# Designing a minibinder against nickel superoxide dismutase

The target is nickel superoxide dismutase.

Target sequence: MKNKLLDIVYPTNYAFAHCDIPCGIYDPHTAQLDALTVVRMNQLIADLGDDSERQTKLGRYMSVKETHAESCKNELRIIWADYFRPEHLEKYPELHDLFWKAMKNASKTRQQVSLEAAEELLESVRKIAEIFWASKGSETKRQAFPSPAGGEIVYPVSN

Starting minibinder: MNVSWYEFDGRLTFIYYSEEEFESPYMSEEELRDLIYDIAHYLGMEVYERDGYYYVRYRGREYRFVYVKPLTFFRIIYFQ

Structure prediction before any mutation:
Amino acid sequence: MKNKLLDIVYPTNYAFAHCDIPCGIYDPHTAQLDALTVVRMNQLIADLGDDSERQTKLGRYMSVKETHAESCKNELRIIWADYFRPEHLEKYPELHDLFWKAMKNASKTRQQVSLEAAEELLESVRKIAEIFWASKGSETKRQAFPSPAGGEIVYPVSN
Amino acid sequence: MNVSWYEFDGRLTFIYYSEEEFESPYMSEEELRDLIYDIAHYLGMEVYERDGYYYVRYRGREYRFVYVKPLTFFRIIYFQ
Repeated sequence: MKNKLLDIVYPTNYAFAHCDIPCGIYDPHTAQLDALTVVRMNQLIADLGDDSERQTKLGRYMSVKETHAESCKNELRIIWADYFRPEHLEKYPELHDLFWKAMKNASKTRQQVSLEAAEELLESVRKIAEIFWASKGSETKRQAFPSPAGGEIVYPVSN
Repeated sequence: MNVSWYEFDGRLTFIYYSEEEFESPYMSEEELRDLIYDIAHYLGMEVYERDGYYYVRYRGREYRFVYVKPLTFFRIIYFQ
């Protein structure tokens, strides 16, 4: 029955379904949403009370934080390895440093409760997204995302 | 409704935020259709089905549903 669930969720012609995103499309939005989720989990952990549900909530928030910190790293590795080319490094010499800092902050906030590391991760990912869209010829804007975490996400601005 | 969206280079993307965790990364066809229609109506875009595919119109262009990416609190819905 797994094939029927896939057919139900994806009612289009799915001949290239070996990847979870359409082939040839790179989009830094997933990494930004992952980082925002990590920020939110750190906030929720900091706000935990002493009620009977504390341990269950903590366990869940830590699990979601770990999963999304790792997902953020995976999304960034794909863009770093498969989208960006040597020509981009000439124009954006900070690019490798941004990716490296994002990886280190993602690992830190995965292993520890650290809102600071999560916010630094999100900022690195936003800067990478700005470079990504600039490399495709788009200006960008930072816009508040409608979620309880607050914060901003980078969007392309099309003419 | 907790939605943002953008259009770039012939691709339209909806980003839906749920205040509660999604229980599953999978969506039934009914759940997917309802979400696409709810978002499109909220954004003031025409939405319809043709030949088993979902479509949205934006600025006179038709965009066909391609893929939904599940996250614990989000659904990212791609149209091309």

All structures and binding effects here are model predictions, not experimental findings.

## The binder's strands and nearby loops

What follows from changing binder Val3 to Gln, Ile15 to Tyr and Tyr67 to Val?

Prediction: The calculation disfavors this variant. Tyr15 keeps isoleucine's contacts with target His29, Leu33 and Phe145 and adds a hydrogen bond to Asp27. However, Val67 gives up packing on target Ile21, and binder Tyr6 leaves target Tyr155. Position 3 remains peripheral.

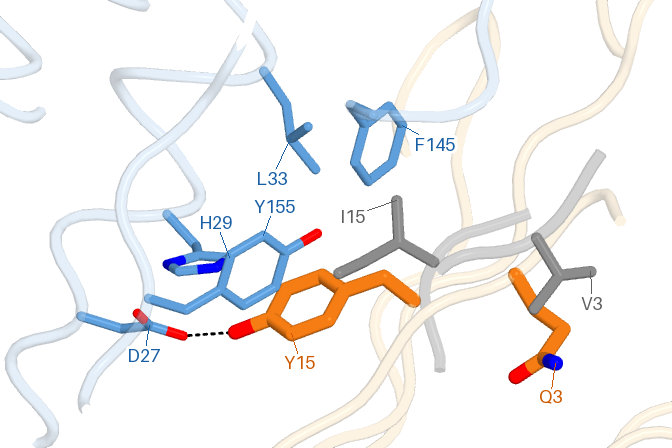
Ile15 to Tyr and Val3 to Gln near target Asp27, His29, Leu33 and Phe145, with old side chains gray, new ones orange and target residues blue. Only one of the repeated predictions is pictured each time, with dashes for its possible hydrogen bonds; only those that persist from model to model count as bonds in the text.

How does the binder fare with Leu71 to Lys, Phe74 to Arg and Gln80 to Ile?

Prediction: Binding is predicted to diminish. In a different pose, Lys71 and Arg74 form salt bridges with target Glu75 and Asp34, while Ile80 makes no lasting contact. The charge pairs seem a poor exchange for the old hydrophobic packing on target Leu33 and Phe145.

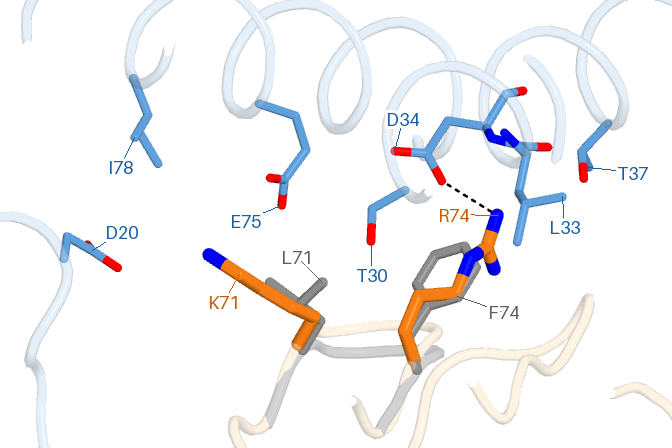
Phe74 to Arg and Leu71 to Lys near target Leu33, Asp34 and Glu75, with the old binder overlaid on the new pose.

What about binder Phe8 to Glu, Tyr17 to Leu and Tyr67 to Lys?

Prediction: The combination is computed to be unfavorable. Glu8 hydrogen-bonds to target Ser138 but stops packing on Lys136, although binder Asp9 now pairs with that lysine. Leu17 loses target Pro148, and Lys67 loses Ile21. Removing these aromatic surfaces may cost more than the polar contacts return.

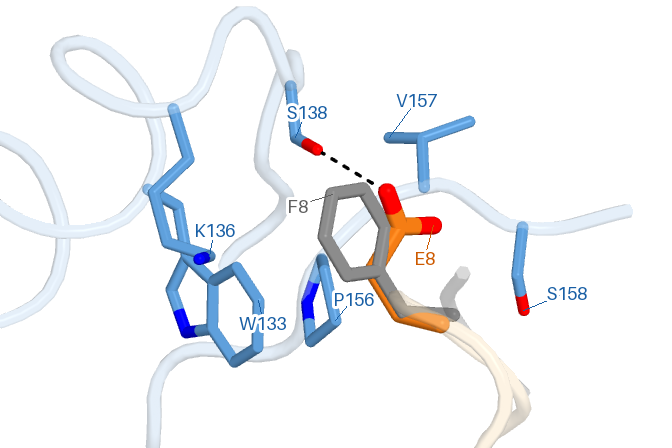
Phe8 to Glu near target Trp133, Lys136, Ser138 and Pro156.

Does changing binder Met27 to Val matter?

Prediction: Computed binding is essentially unchanged. This loop methionine has no stable target contact, and valine only grazes target Val9, so the starting sequence remains the working design.

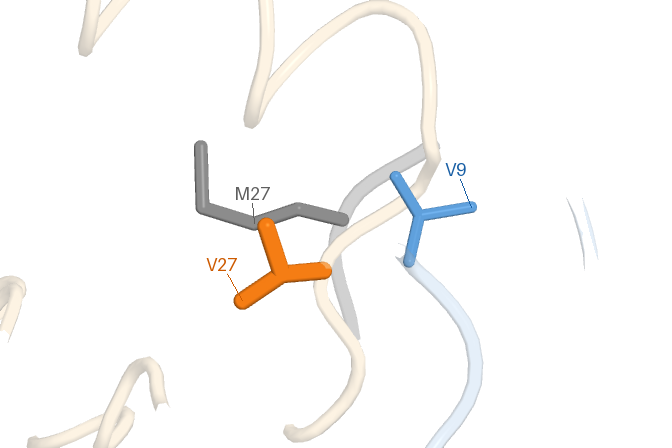
Met27 to Val beside target Val9.

What happens with binder Gly52 to Ala, Tyr67 to Trp and Lys69 to Gln?

Prediction: The variant is disfavored by the calculation. Trp67 extends its packing from target Ile21 to Asp20 and Pro22, and Ala52 brushes the target's N-terminus. Gln69 loses lysine's salt bridge to target Glu75, a possible cost that cannot be separated from the other changes.

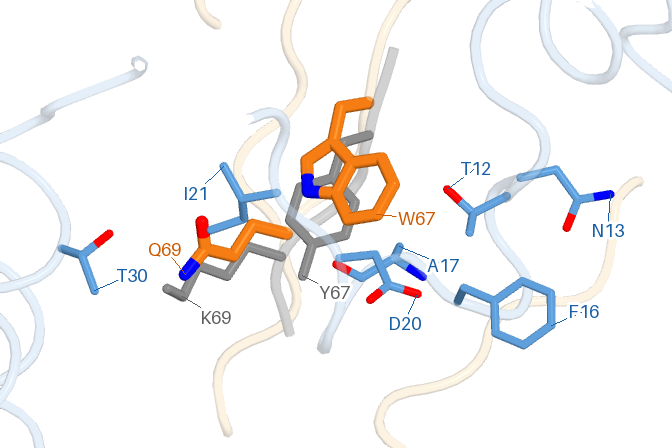
Tyr67 to Trp and Lys69 to Gln near target Asp20, Ile21 and Thr30.

## The target's helical face

What is the effect of binder Thr72 to Leu?

Prediction: This change is predicted to boost binding. The loop threonine hydrogen-bonds to target His68, whereas leucine packs against both His68 and Val64. Covering this helical surface with a larger nonpolar side chain appears to be worth more than the hydrogen bond. The variant becomes the working design.

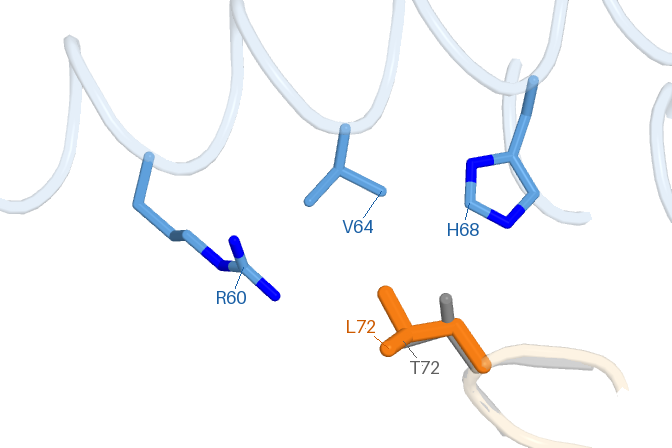
Thr72 to Leu near target Val64 and His68.

How does binder Ile76 to Val compare with that design?

Prediction: It is computed to be strongly unfavorable. Isoleucine, on the last strand, rests on target Leu33, but the shorter valine only skims Leu33 and Thr30. Binder Lys69 also loses a hydrogen bond to target Thr30. With these neighbors, the smaller side chain may leave the interface loosely packed.

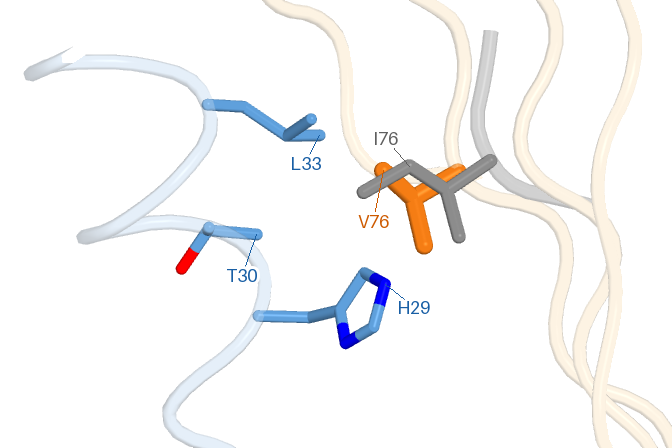
Ile76 to Val near target His29, Thr30 and Leu33.

What comes of binder Glu21 to Phe together with Leu71 to Glu?

Prediction: Predicted binding diminishes sharply. Phe21 loses the salt bridge to target Arg60, and Glu71 replaces packing on target Leu33 with a negative charge near Asp34, which probably repels it. New contacts from binder Glu19 to target Arg40 and binder Phe22 to target Arg60 do not compensate.

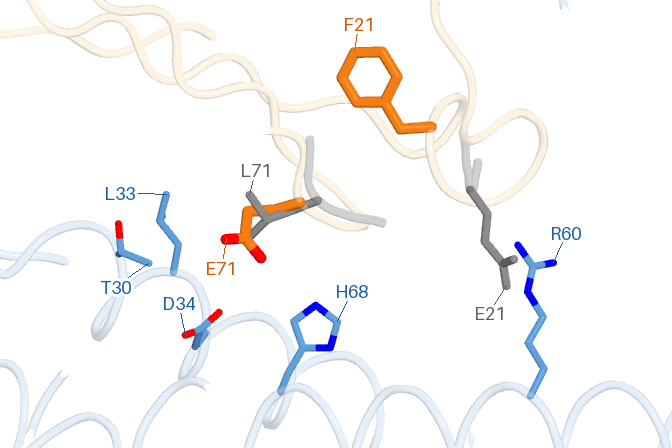
Leu71 to Glu and Glu21 to Phe near target Leu33, Asp34 and Arg60.

And binder Glu21 to Asp with Tyr53 to Val?

Prediction: The calculation disfavors the pair. Asp21 preserves the salt bridge to target Arg60, and Val53 loses only a glancing contact with target Lys4. The contacts do not explain the decline.

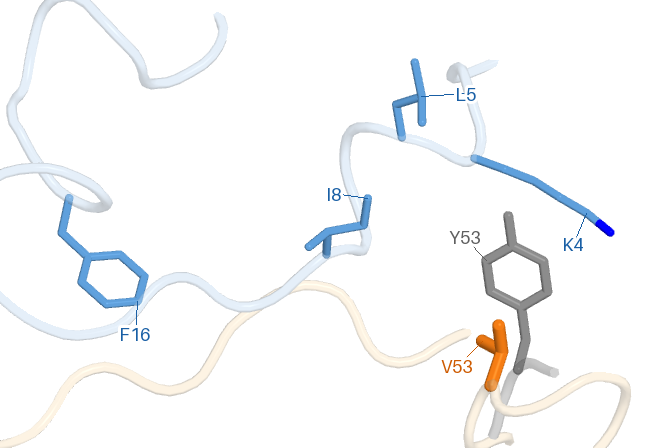
Tyr53 to Val near target Lys4 and Leu5.

What results from binder Tyr54 to Gln and Phe74 to Tyr?

Prediction: The calculation favors this variant, which becomes the working design. Neither residue at position 54 contacts the target steadily. Tyr74 keeps an aromatic ring on target Leu33 but here leaves Phe145, which binder Ser4 now touches. Binder Tyr6 loses its hydrogen bond to target Asp27. The contacts reveal no clear source for the gain.

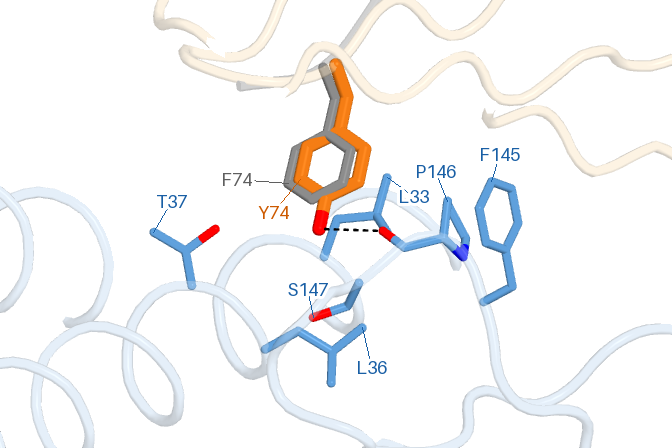
Phe74 to Tyr near target Leu33 and Phe145.

## Around target His29 and the edges of the site

How do binder Lys69 to Ile, Ile76 to Val and Tyr78 to His perform together?

Prediction: They are computed to be favorable, and all are carried forward. His78 exchanges tyrosine's contacts with target Ile25 and Asp27 for packing and a hydrogen bond on His29. Val76 moves from target Leu33 to His29, Ile69 gives up the hydrogen bond to target Thr30, and binder Tyr6 regains its bond to target Asp27. Since Val76 was strongly disfavored alone, its value seems to depend on its neighbors.

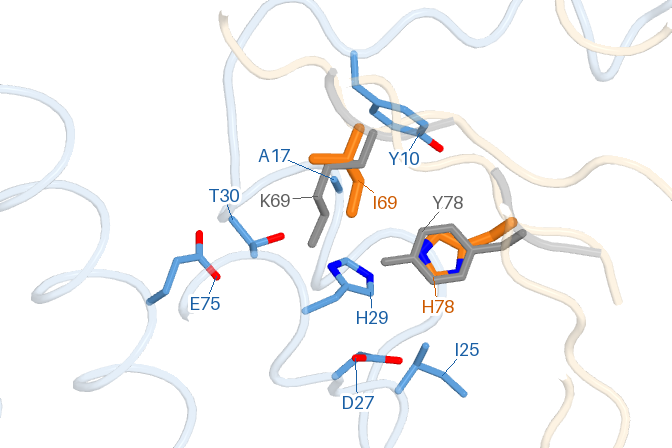
Lys69 to Ile and Tyr78 to His near target Asp27, His29 and Thr30.

What do binder Thr13 to Ser and Glu29 to Asp do?

Prediction: Together they are predicted to diminish binding greatly. Ser13 grazes target Asp27 instead of His29, and Asp29, on the binder's helix, packs against target Lys2 and Leu6. Binder Val76 and His78 both lose target His29, which binder Tyr6 and Ile15 take up. That rearrangement may be the cost.

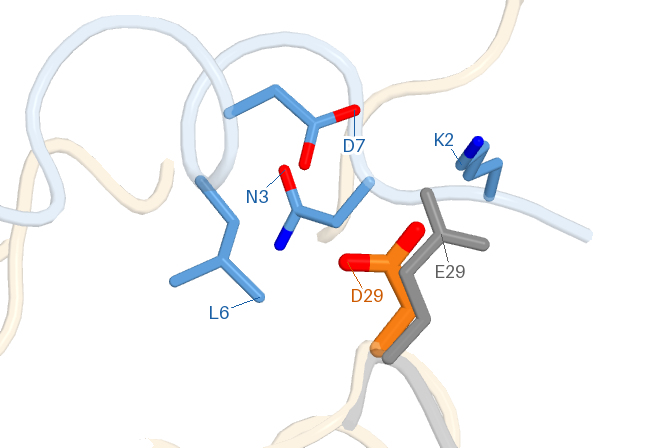
Glu29 to Asp near target Lys2 and Leu6.

What if binder Arg11 becomes Ala?

Prediction: The calculation strongly disfavors it. Arginine makes only light contact with target Ile25, yet without it the pose shifts, binder His78 leaves target His29 and binder Phe8 leaves target Pro156. Arg11 may therefore support the interface indirectly.

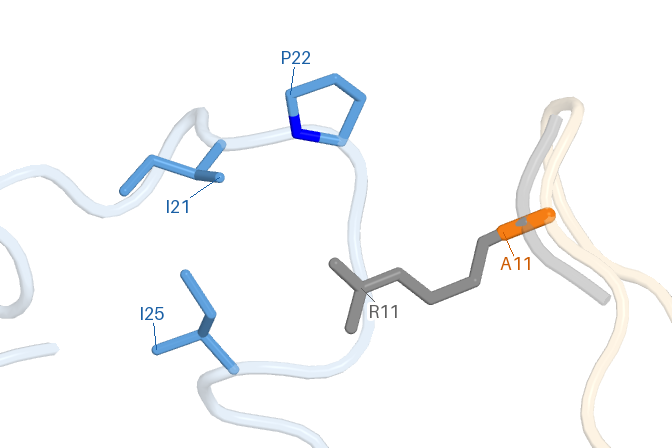
Arg11 to Ala near target Ile25.

How do binder Val3 to Ile, Tyr74 to Gln and Val76 to Leu fare?

Prediction: The result is computed to be highly unfavorable. In the working design, Tyr74 lies against target Leu33 and Phe145, and Val76 against His29. The variant has no reliable pose, so its contacts cannot be interpreted, though losing the ring at position 74 is a plausible cause.

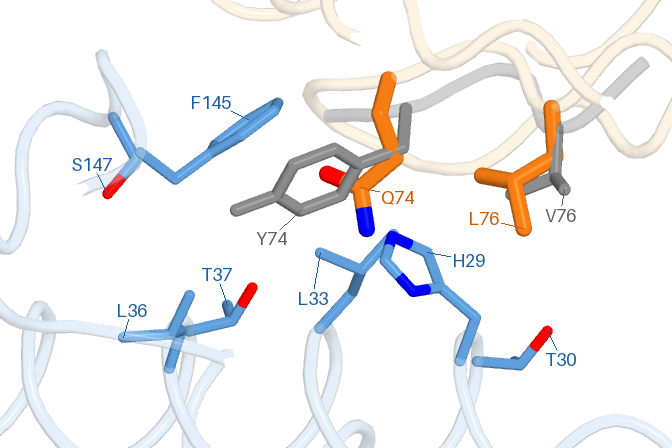
Tyr74 to Gln and Val76 to Leu near target His29, Leu33 and Phe145.

What does binder Tyr26 to Phe bring?

Prediction: It is computed to be roughly neutral and is not kept. Removing the hydroxyl gives this loop residue new packing on target Val9, but that contact apparently adds little.

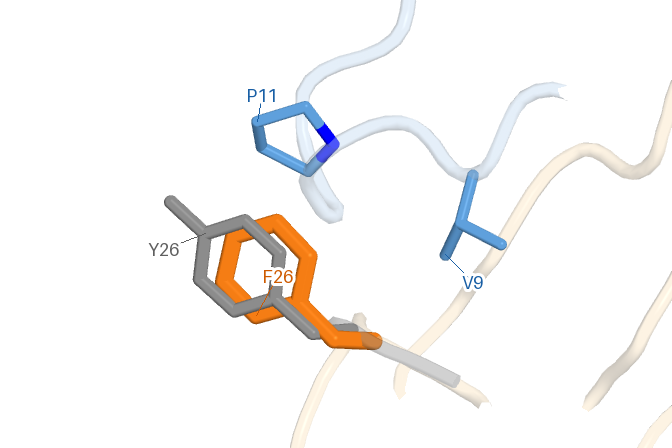
Tyr26 to Phe near target Val9 and Pro11.

What happens when binder Ile15 changes to Tyr on its own?

Prediction: A large drop in binding is predicted. Tyr15 keeps target Leu33 and Phe145, reaches His29 and again hydrogen-bonds to Asp27. Meanwhile, binder Leu71, Leu72 and Phe73 lose packing on target Thr30, His68 and Thr37, respectively. The bulkier ring may lever that segment away from the helices.

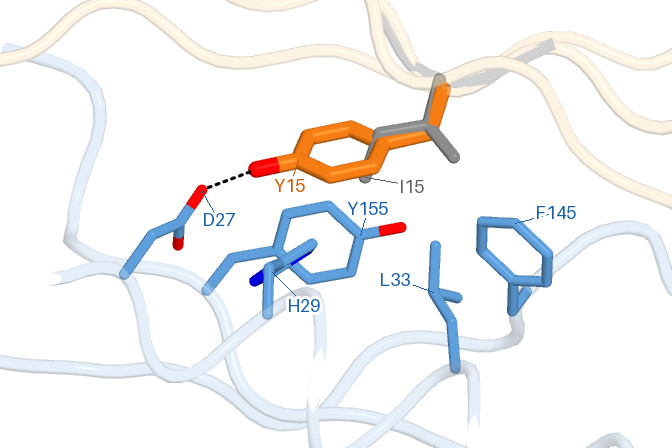
Ile15 to Tyr near target Asp27, His29, Leu33 and Phe145.

Does binder Tyr53 to Met make a difference?

Prediction: The calculation finds little difference. Tyrosine only brushes target Asn3 and methionine makes no persistent contact, so little appears to be at stake. The working design stays.

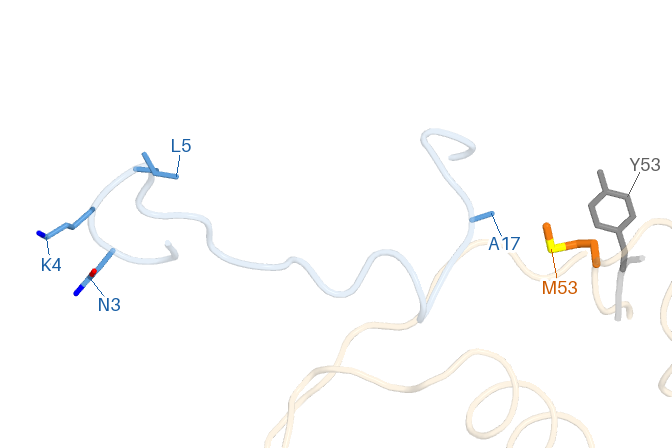
Tyr53 to Met near target Asn3 and Lys4.

## What this target wants from a binder

The best design carries Tyr54 to Gln, Lys69 to Ile, Thr72 to Leu, Phe74 to Tyr, Ile76 to Val and Tyr78 to His. The calculation strongly favors it over the start and models its interface confidently.

Final minibinder: MNVSWYEFDGRLTFIYYSEEEFESPYMSEEELRDLIYDIAHYLGMEVYERDGYQYVRYRGREYRFVYVIPLLFYRVIHFQ

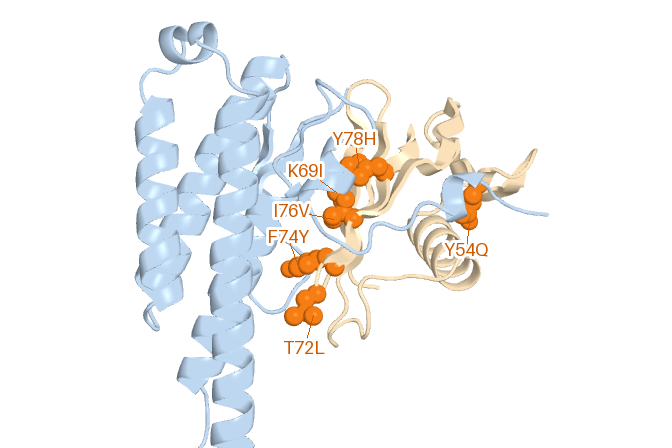
The final complex, with the target pale blue, the binder pale orange and changed side chains as orange spheres.

The predictions favor hydrophobic coverage of the target's helices: binder Leu71 on Thr30 and Leu33, Leu72 on Val64 and His68, and Phe73 on Thr37 and Met41. Target Leu33 and Phe145 suit a branched aliphatic residue at binder position 15 and an aromatic one at 74. Of the favored changes, only Leu72 is supported in isolation.

Binder aromatics also cover the target's C-terminal region, with Tyr6 and Phe8 on Trp133 and Pro156, and Tyr17 on Phe145 and Pro148. Favored designs keep Arg11 and pair binder Glu21 with target Arg60. The best also sets a small Val76 and a hydrogen-bonding His78 against target His29, with Ile69 alongside.

The predictions argue against tyrosine at binder position 15, alanine at 11, and shortening Ile76 alone. Variants with charges at 71 or without a ring at 74 are also disfavored, though each carries other changes. Here, new salt bridges and hydrogen bonds are generally not predicted to repay lost hydrophobic packing.